Substitutions in a minibinder against a bacterial response regulator

The site on this bacterial response regulator poses a problem of mixed chemistry: exposed aromatic and aliphatic side chains lie among polar and charged ones, so a binder must cover the first group while accommodating the second. The starting design, a 64-residue minibinder, meets it with two helices. All structures and outcomes here express how a structure prediction model sees the interface, and none comes from an experiment.

Target sequence: MERQACTRDEKIKQILVVDASLHNSQFLATILALEGYEVTIASCGYTAIAKIEANPPDLVLLDAILPELDGIQVARWIRYNRPNVAVMLMTENNKTATAPYPFGIRGYISKPFNFKTLLAQIESVCQLPTEKLNVGCKQVKG

Starting binder sequence: QPSFFFEEEEGEEARLRRKIERFAIIKRVFIKQIREIKKSPDGEEELSYLIQLFESVYDYLFNN

The predicted pose of the binder on its target:
């Protein structure tokens, strides 16, 4: 019997930034693109879901506060519909970052961003799968 | 084949030139976003976040 192993390349290449702050997200996308990432932007939760459904990224940088459909609801949709897409929550305050975040969220990124720290957090995401997924890219059988 | 670590300096000038070129692109986009934010009456928080991000990018590129 062989142990199920995830053989997917877990390096982050495609990033979706979901943030209602358009100008900051456009600037962030530019500097991430210069680091070699393929970056797209969404300014609300419904647009984010549409983009994820059409072209799933490796990582979503997801603002907790979004118009109409908030970030937790987007994370729930991702967990159910695209569980291989990693999610990191963007927050303006980490005073209360005490609980495991719901729906397999991999962690948080504090605003305002420090770019070196942001890059390190992005790189670490693919090394820490959600507990519920157990690196769970499941090919059922060989 | 010889090790490129004798050439890892690549000319310190070439490495610096690449940093300057990247920063020029970043600065141009930063200035564009500043202008766009200033068109909005509620842009103060957004401006503060953009400036701080820009400063951290400068530090990343030049101070490691």
């Amino acid at each position: 019997m062989e142990r199920q192993a995830c053989t997917r390349d877990e390096k982050i290449k495609q990033i979706l930034v979901v943030d209602a702050s358009l100008h900051n997200s456009q600037f962030l996308a530019t500097i991430l693109a210069l680091e070699g990432y393929e970056v797209t932007i969404a300014s609300c939760g419904y647009t984010a879901i549409a983009k994820i459904e059409a072209n799933p990224p490796d990582l979503v940088l997801l603002d907790a506060i979004l118009p109409e459909l908030d970030g937790i609801q987007v994370a729930r949709w991702i967990r159910y519909n695209r569980p291989n897409v990693a999610v990191m929550l963007m927050t303006e305050n980490n005073k209360t970052a005490t609980a495991p975040y719901p729906f397999g969220i991999r962690g948080y990124i504090s605003k305002p961003f420090n770019f070196k720290t942001l890059l390190a957090q992005i790189e670490s995401v693919c090394q820490l799968p959600t507990e519920k997924l157990n690196v769970g890219c499941k090919q059922v059988k060989g | 084949q010889p090790s490129f670590f004798f050439e890892e300096e690549e000319g310190e000038e070439a490495r610096l030139r690449r940093k300057i070129e990247r920063f020029a692109i970043i600065k141009r986009v930063f200035i564009k976003q500043i202008r766009e934010i200033k068109k909005s009456p509620d842009g103060e928080e957004e401006l503060s976040y953009l400036i701080q991000l820009f400063e951290s990018v400068y530090d990343y590129l030049f101070n490691n």

Each step makes substitutions in the binder and is compared with the baseline, the best design up to that point.

Step 1, I25M/L53M, is predicted to bind more weakly. In helix 1, M25 keeps the isoleucine's contact with target L34. In helix 2, M53 still lies against target F27, L28, I31 and F113 but loses F115. Flexible methionine may fit less snugly than a branched side chain, though neither substitution is tested alone.

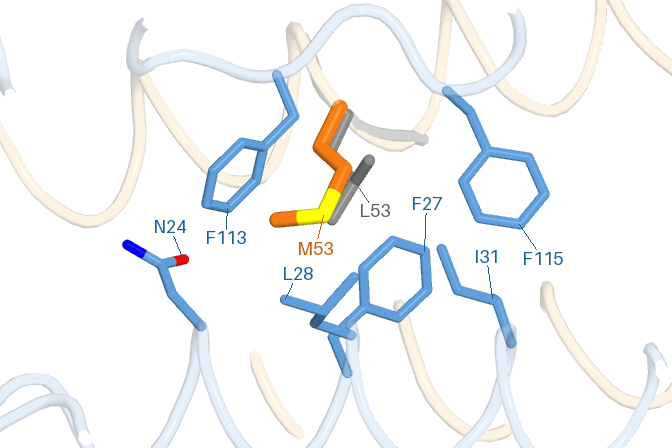
L53M near target F27, I31, F113 and F115, with the old side chain gray, the new one orange and target residues blue. In every panel, a dashed line is a polar contact in that particular model; the text counts only contacts that most of the models share.

In step 2, I26A/S40E is predicted to improve binding and becomes the baseline. Alanine in helix 1 only grazes target F27, I31 and L34, which isoleucine packed against. In the loop, where serine had no stable contact, E40 hydrogen-bonds to target H23. The gain could reflect that bond, relief of crowding at position 26, or both.

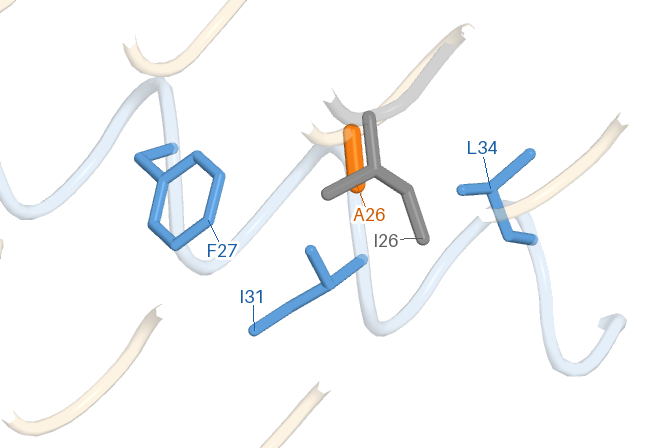
I26A beside target F27, I31 and L34.

Step 3, S56Y, is computed to be strongly unfavorable. The helix 2 serine sits against target N114 and F115 and hydrogen-bonds to the F115 backbone. With tyrosine, the binder cannot be placed reliably, which suggests that a ring has no room so near the target's main chain.

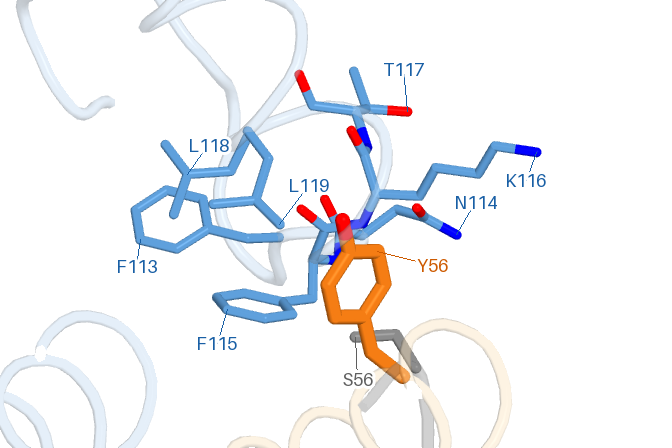
S56Y overlaid on the baseline pose, near target N114, F115 and K116.

With L50F, step 4 is predicted to bind much more weakly. Like leucine, the helix 2 phenylalanine touches target F27, and it also reaches N24. Binder V57 gains contact with F27, but binder L53 loses target I31, so the larger side chain may shift the helix.

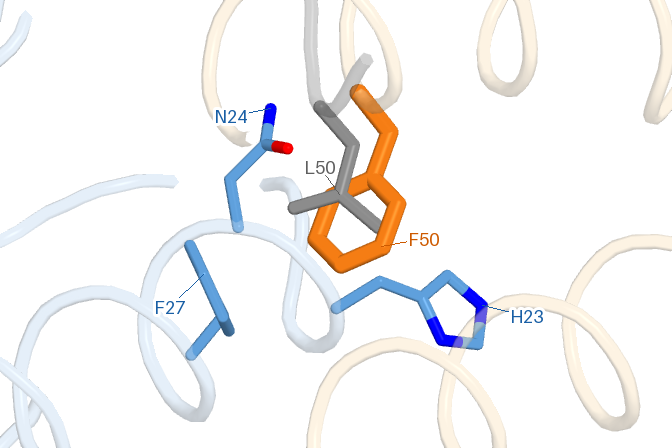
L50F beside target H23, N24 and F27.

E46D, in step 5, leaves predicted binding essentially unchanged, and the baseline stays. The shorter acid in helix 2 keeps the hydrogen bond to target S21 and adds one to N24. Either carboxylate appears to suit this polar edge.

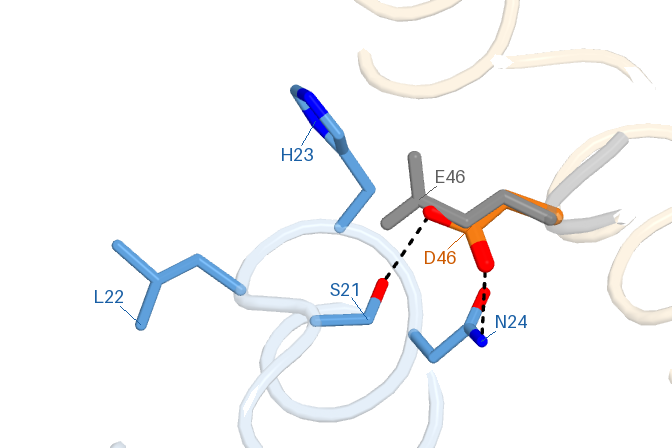
E46D near target S21, H23 and N24.

Step 6, I25T/A26F, is predicted to impair binding severely. Baseline I25 rests on target L34, and A26 just brushes F27, I31 and L34, whereas the variant has no dependable pose. Phenylalanine may overfill that space, although threonine also offers L34 less nonpolar surface.

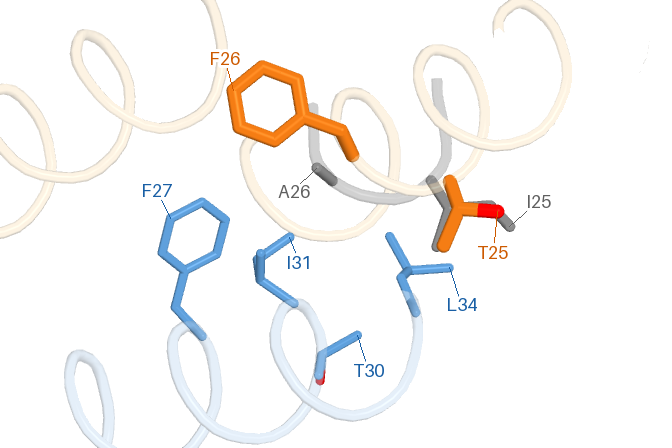
I25T/A26F near target F27, T30, I31 and L34.

In step 7, R22F/L50Y is computed to be highly unfavorable. In helix 1, F22 packs against target L34, E35 and F115 but cannot form the arginine's salt bridge with E35. Y50 trades target F27 for packing and backbone hydrogen bonds at H23 and N24, while binder Y49 loses target K111. Given step 4, a ring at position 50 is a plausible cause.

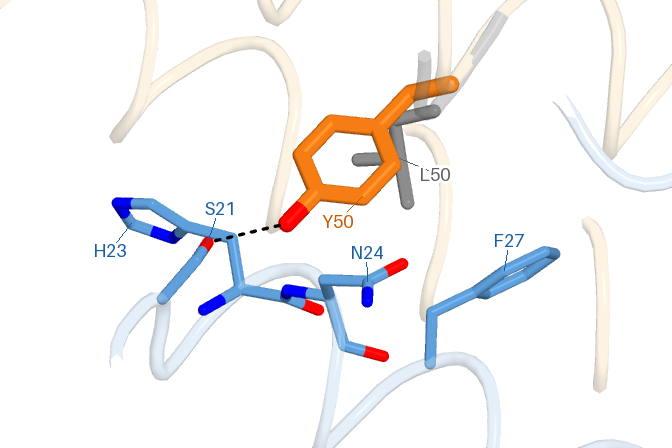
L50Y beside target S21, H23, N24 and F27.

The F30L/L53A pair of step 8 is predicted to bind far more weakly. L30 in helix 1 scarcely reaches target F27, which phenylalanine covered, and A53 keeps F27 and F113 but loses I31. Binder Y60 also loses its hydrogen bond to target E35. New contacts appear at binder positions 49, 50 and 56, but apparently cannot offset the thinner hydrophobic packing.

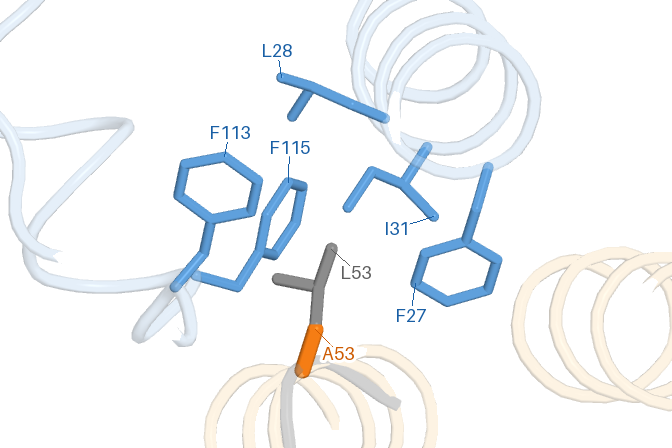
L53A facing target F27, I31, F113 and F115.

Step 9, Y49M/S56W, is predicted to impair binding greatly. The contacts of helix 2 residue Y49 with target N24, K111, P112 and F113, and those of S56 with N114 and F115, give way to an uncertain placement. Step 3 points toward bulk at position 56, leaving the effect of M49 unknown.

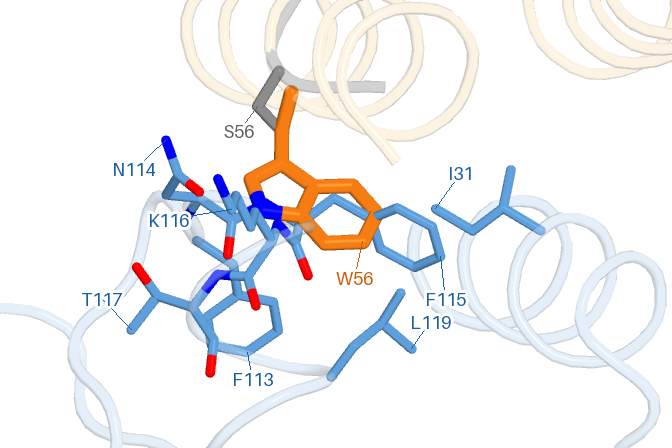
S56W overlaid on the baseline pose, near target N114, F115 and K116.

For E46K/L50P, step 10, the computed effect is unfavorable. Lysine gives up the hydrogen bond to target S21 and finds no stable partner. Proline leaves target F27, only skims N24 and may distort helix 2. Binder Q33 and E40 both lose their hydrogen bonds to target H23, although Q33 picks up N24 and F27.

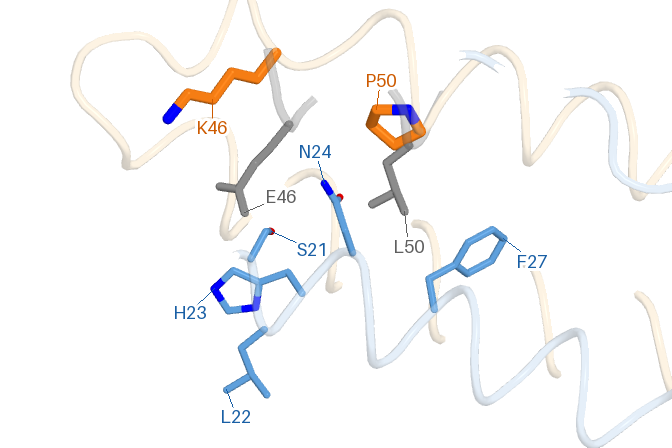
E46K/L50P near target S21, H23, N24 and F27.

Step 11, I25K/E40I, makes little predicted difference and is not kept. K25 still packs against target L34, presumably through its methylene groups, while I40 exchanges the hydrogen bond to target H23 for marginal contact. Unless the substitutions offset each other, that bond is dispensable.

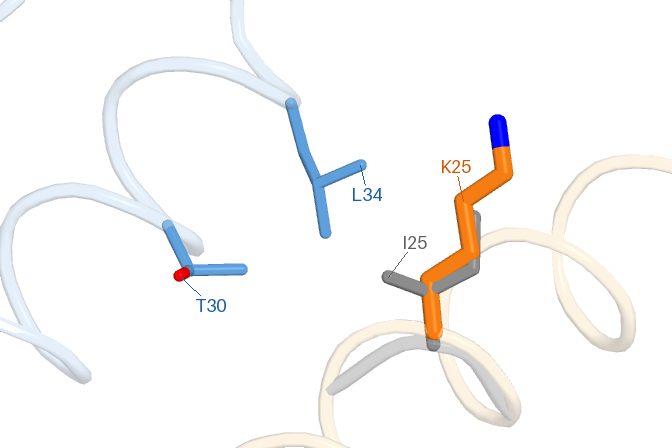
I25K beside target T30 and L34.

Y49H, in step 12, is predicted to bind more tightly and is carried forward. Of the tyrosine's partners, target N24, K111, P112 and F113, histidine keeps only P112. However, binder E46 now hydrogen-bonds to the target H23 backbone, and the backbones of binder E46 and L50 bond to target N24. The smaller ring may let helix 2 settle against these polar groups.

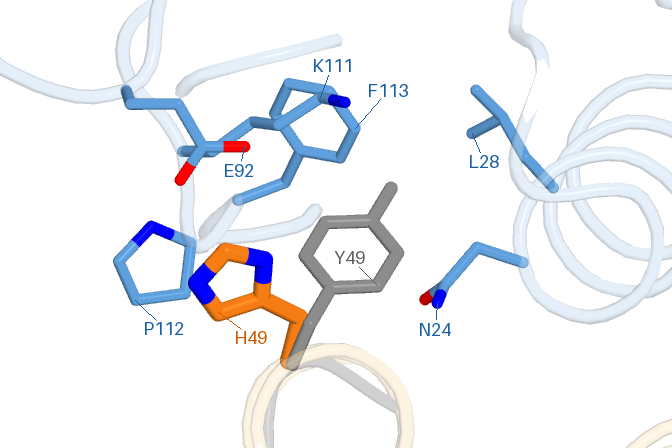
Y49H among target N24, K111, P112 and F113.

In step 13, R22Q/E36K is computed to be roughly neutral, so the baseline stands. Q22 loses the salt bridge to target E35 but keeps contact with L34 and hydrogen-bonds to its backbone. K36 in helix 1 packs against target H23 as glutamate did, and binder E40 now packs there too. Neither original charge appears essential.

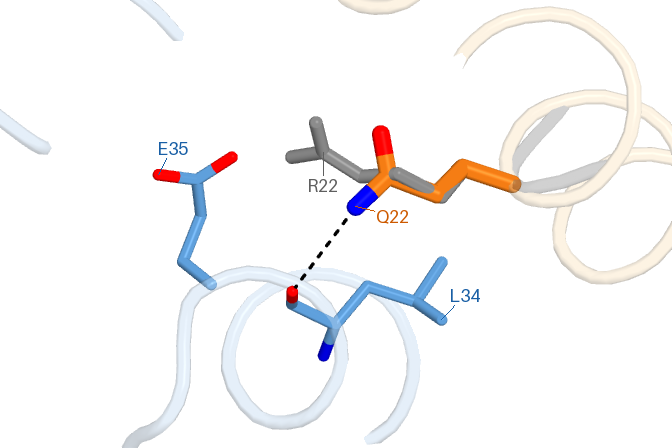
R22Q beside target L34 and E35.

Step 14, Q33M/L61Y, is predicted to improve binding and replaces the baseline. M33 in helix 1 gives up a hydrogen bond to target H23 but still packs against H23 and Q26. In helix 2, where leucine had no lasting contact, Y61 packs against target E35 and hydrogen-bonds to it. Binder R22 gains a bond to the target L34 backbone, while the binder L50 backbone loses its bond to target N24. Tyrosine's reach is a plausible benefit, but the pair is not separated.

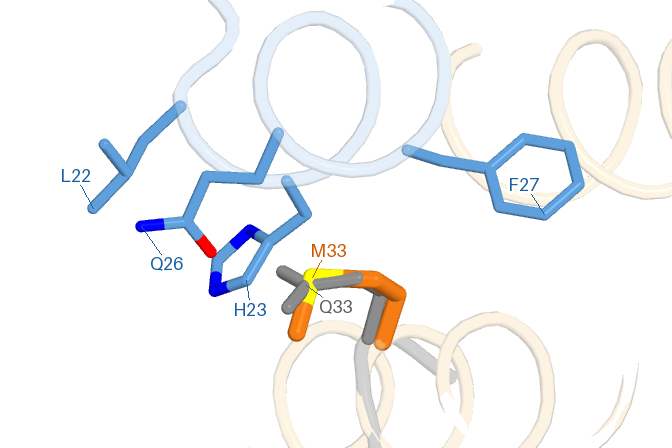
Q33M near target H23, Q26 and F27.

With L53N, step 15 is predicted to bind about as well as the baseline and is not adopted. Asparagine loses target I31 and F115, keeps F27 and F113, adds P112, and hydrogen-bonds to N24 and the F113 backbone. Binder L50 and S56 also gain hydrogen bonds, while Y61 packs less against target E35. Polar bonds seem to replace lost packing, an option that methionine and alanine largely lack.

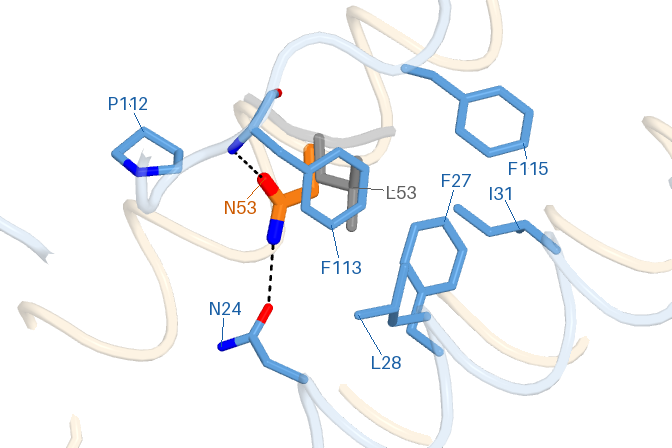
L53N among target N24, F27, I31, F113 and F115.

Step 16, L53F/F54D, is computed to be very unfavorable. In the baseline, L53 contacts target F27, I31, F113 and F115, and its neighbor F54 lies against F27. The variant yields no trustworthy pose. A ring may crowd the leucine's site, and aspartate would put a charge against a nonpolar surface.

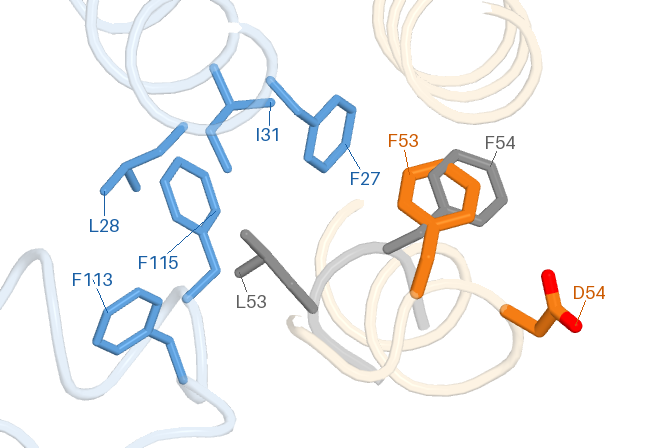
L53F/F54D overlaid on the baseline pose, near target F27, I31, F113 and F115.

The best design overall comes from step 14 and carries I26A/Q33M/S40E/Y49H/L61Y. It is predicted to bind far more tightly than the start, with a confidently modeled interface.

Final binder sequence: QPSFFFEEEEGEEARLRRKIERFAIAKRVFIKMIREIKKEPDGEEELSHLIQLFESVYDYYFNN

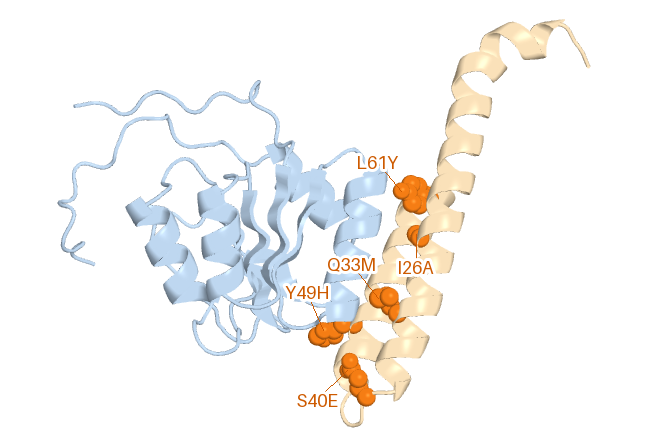
The final complex, with the target pale blue, the binder pale orange and side chains that differ from the start as orange spheres.

The predictions favor close hydrophobic coverage of target F27, I31 and F115, supplied by binder V29, F30, L50, L53, F54 and V57, although V29 and V57 were never varied. Position 53 takes leucine, or asparagine with compensating hydrogen bonds. Moderate size is favored nearby: leucine over phenylalanine at 50, histidine over tyrosine at 49, serine at 56 against the target backbone, and possibly alanine at 26.

At the edges, the predictions favor an acid at binder position 46 near target S21 and N24, and tyrosines at 60 and 61 that hydrogen-bond to target E35. Methionine at 33 suits target H23 and Q26, though it arrived together with Y61. Positions 22, 25, 36 and 40 appear more tolerant. Large rings at 50 and 56 are the clearest things to avoid. On evidence from paired substitutions only, the predictions also disfavor phenylalanine at 26 or 53, proline at 50, lysine at 46, and shrinking or charging the side chains that cover target F27.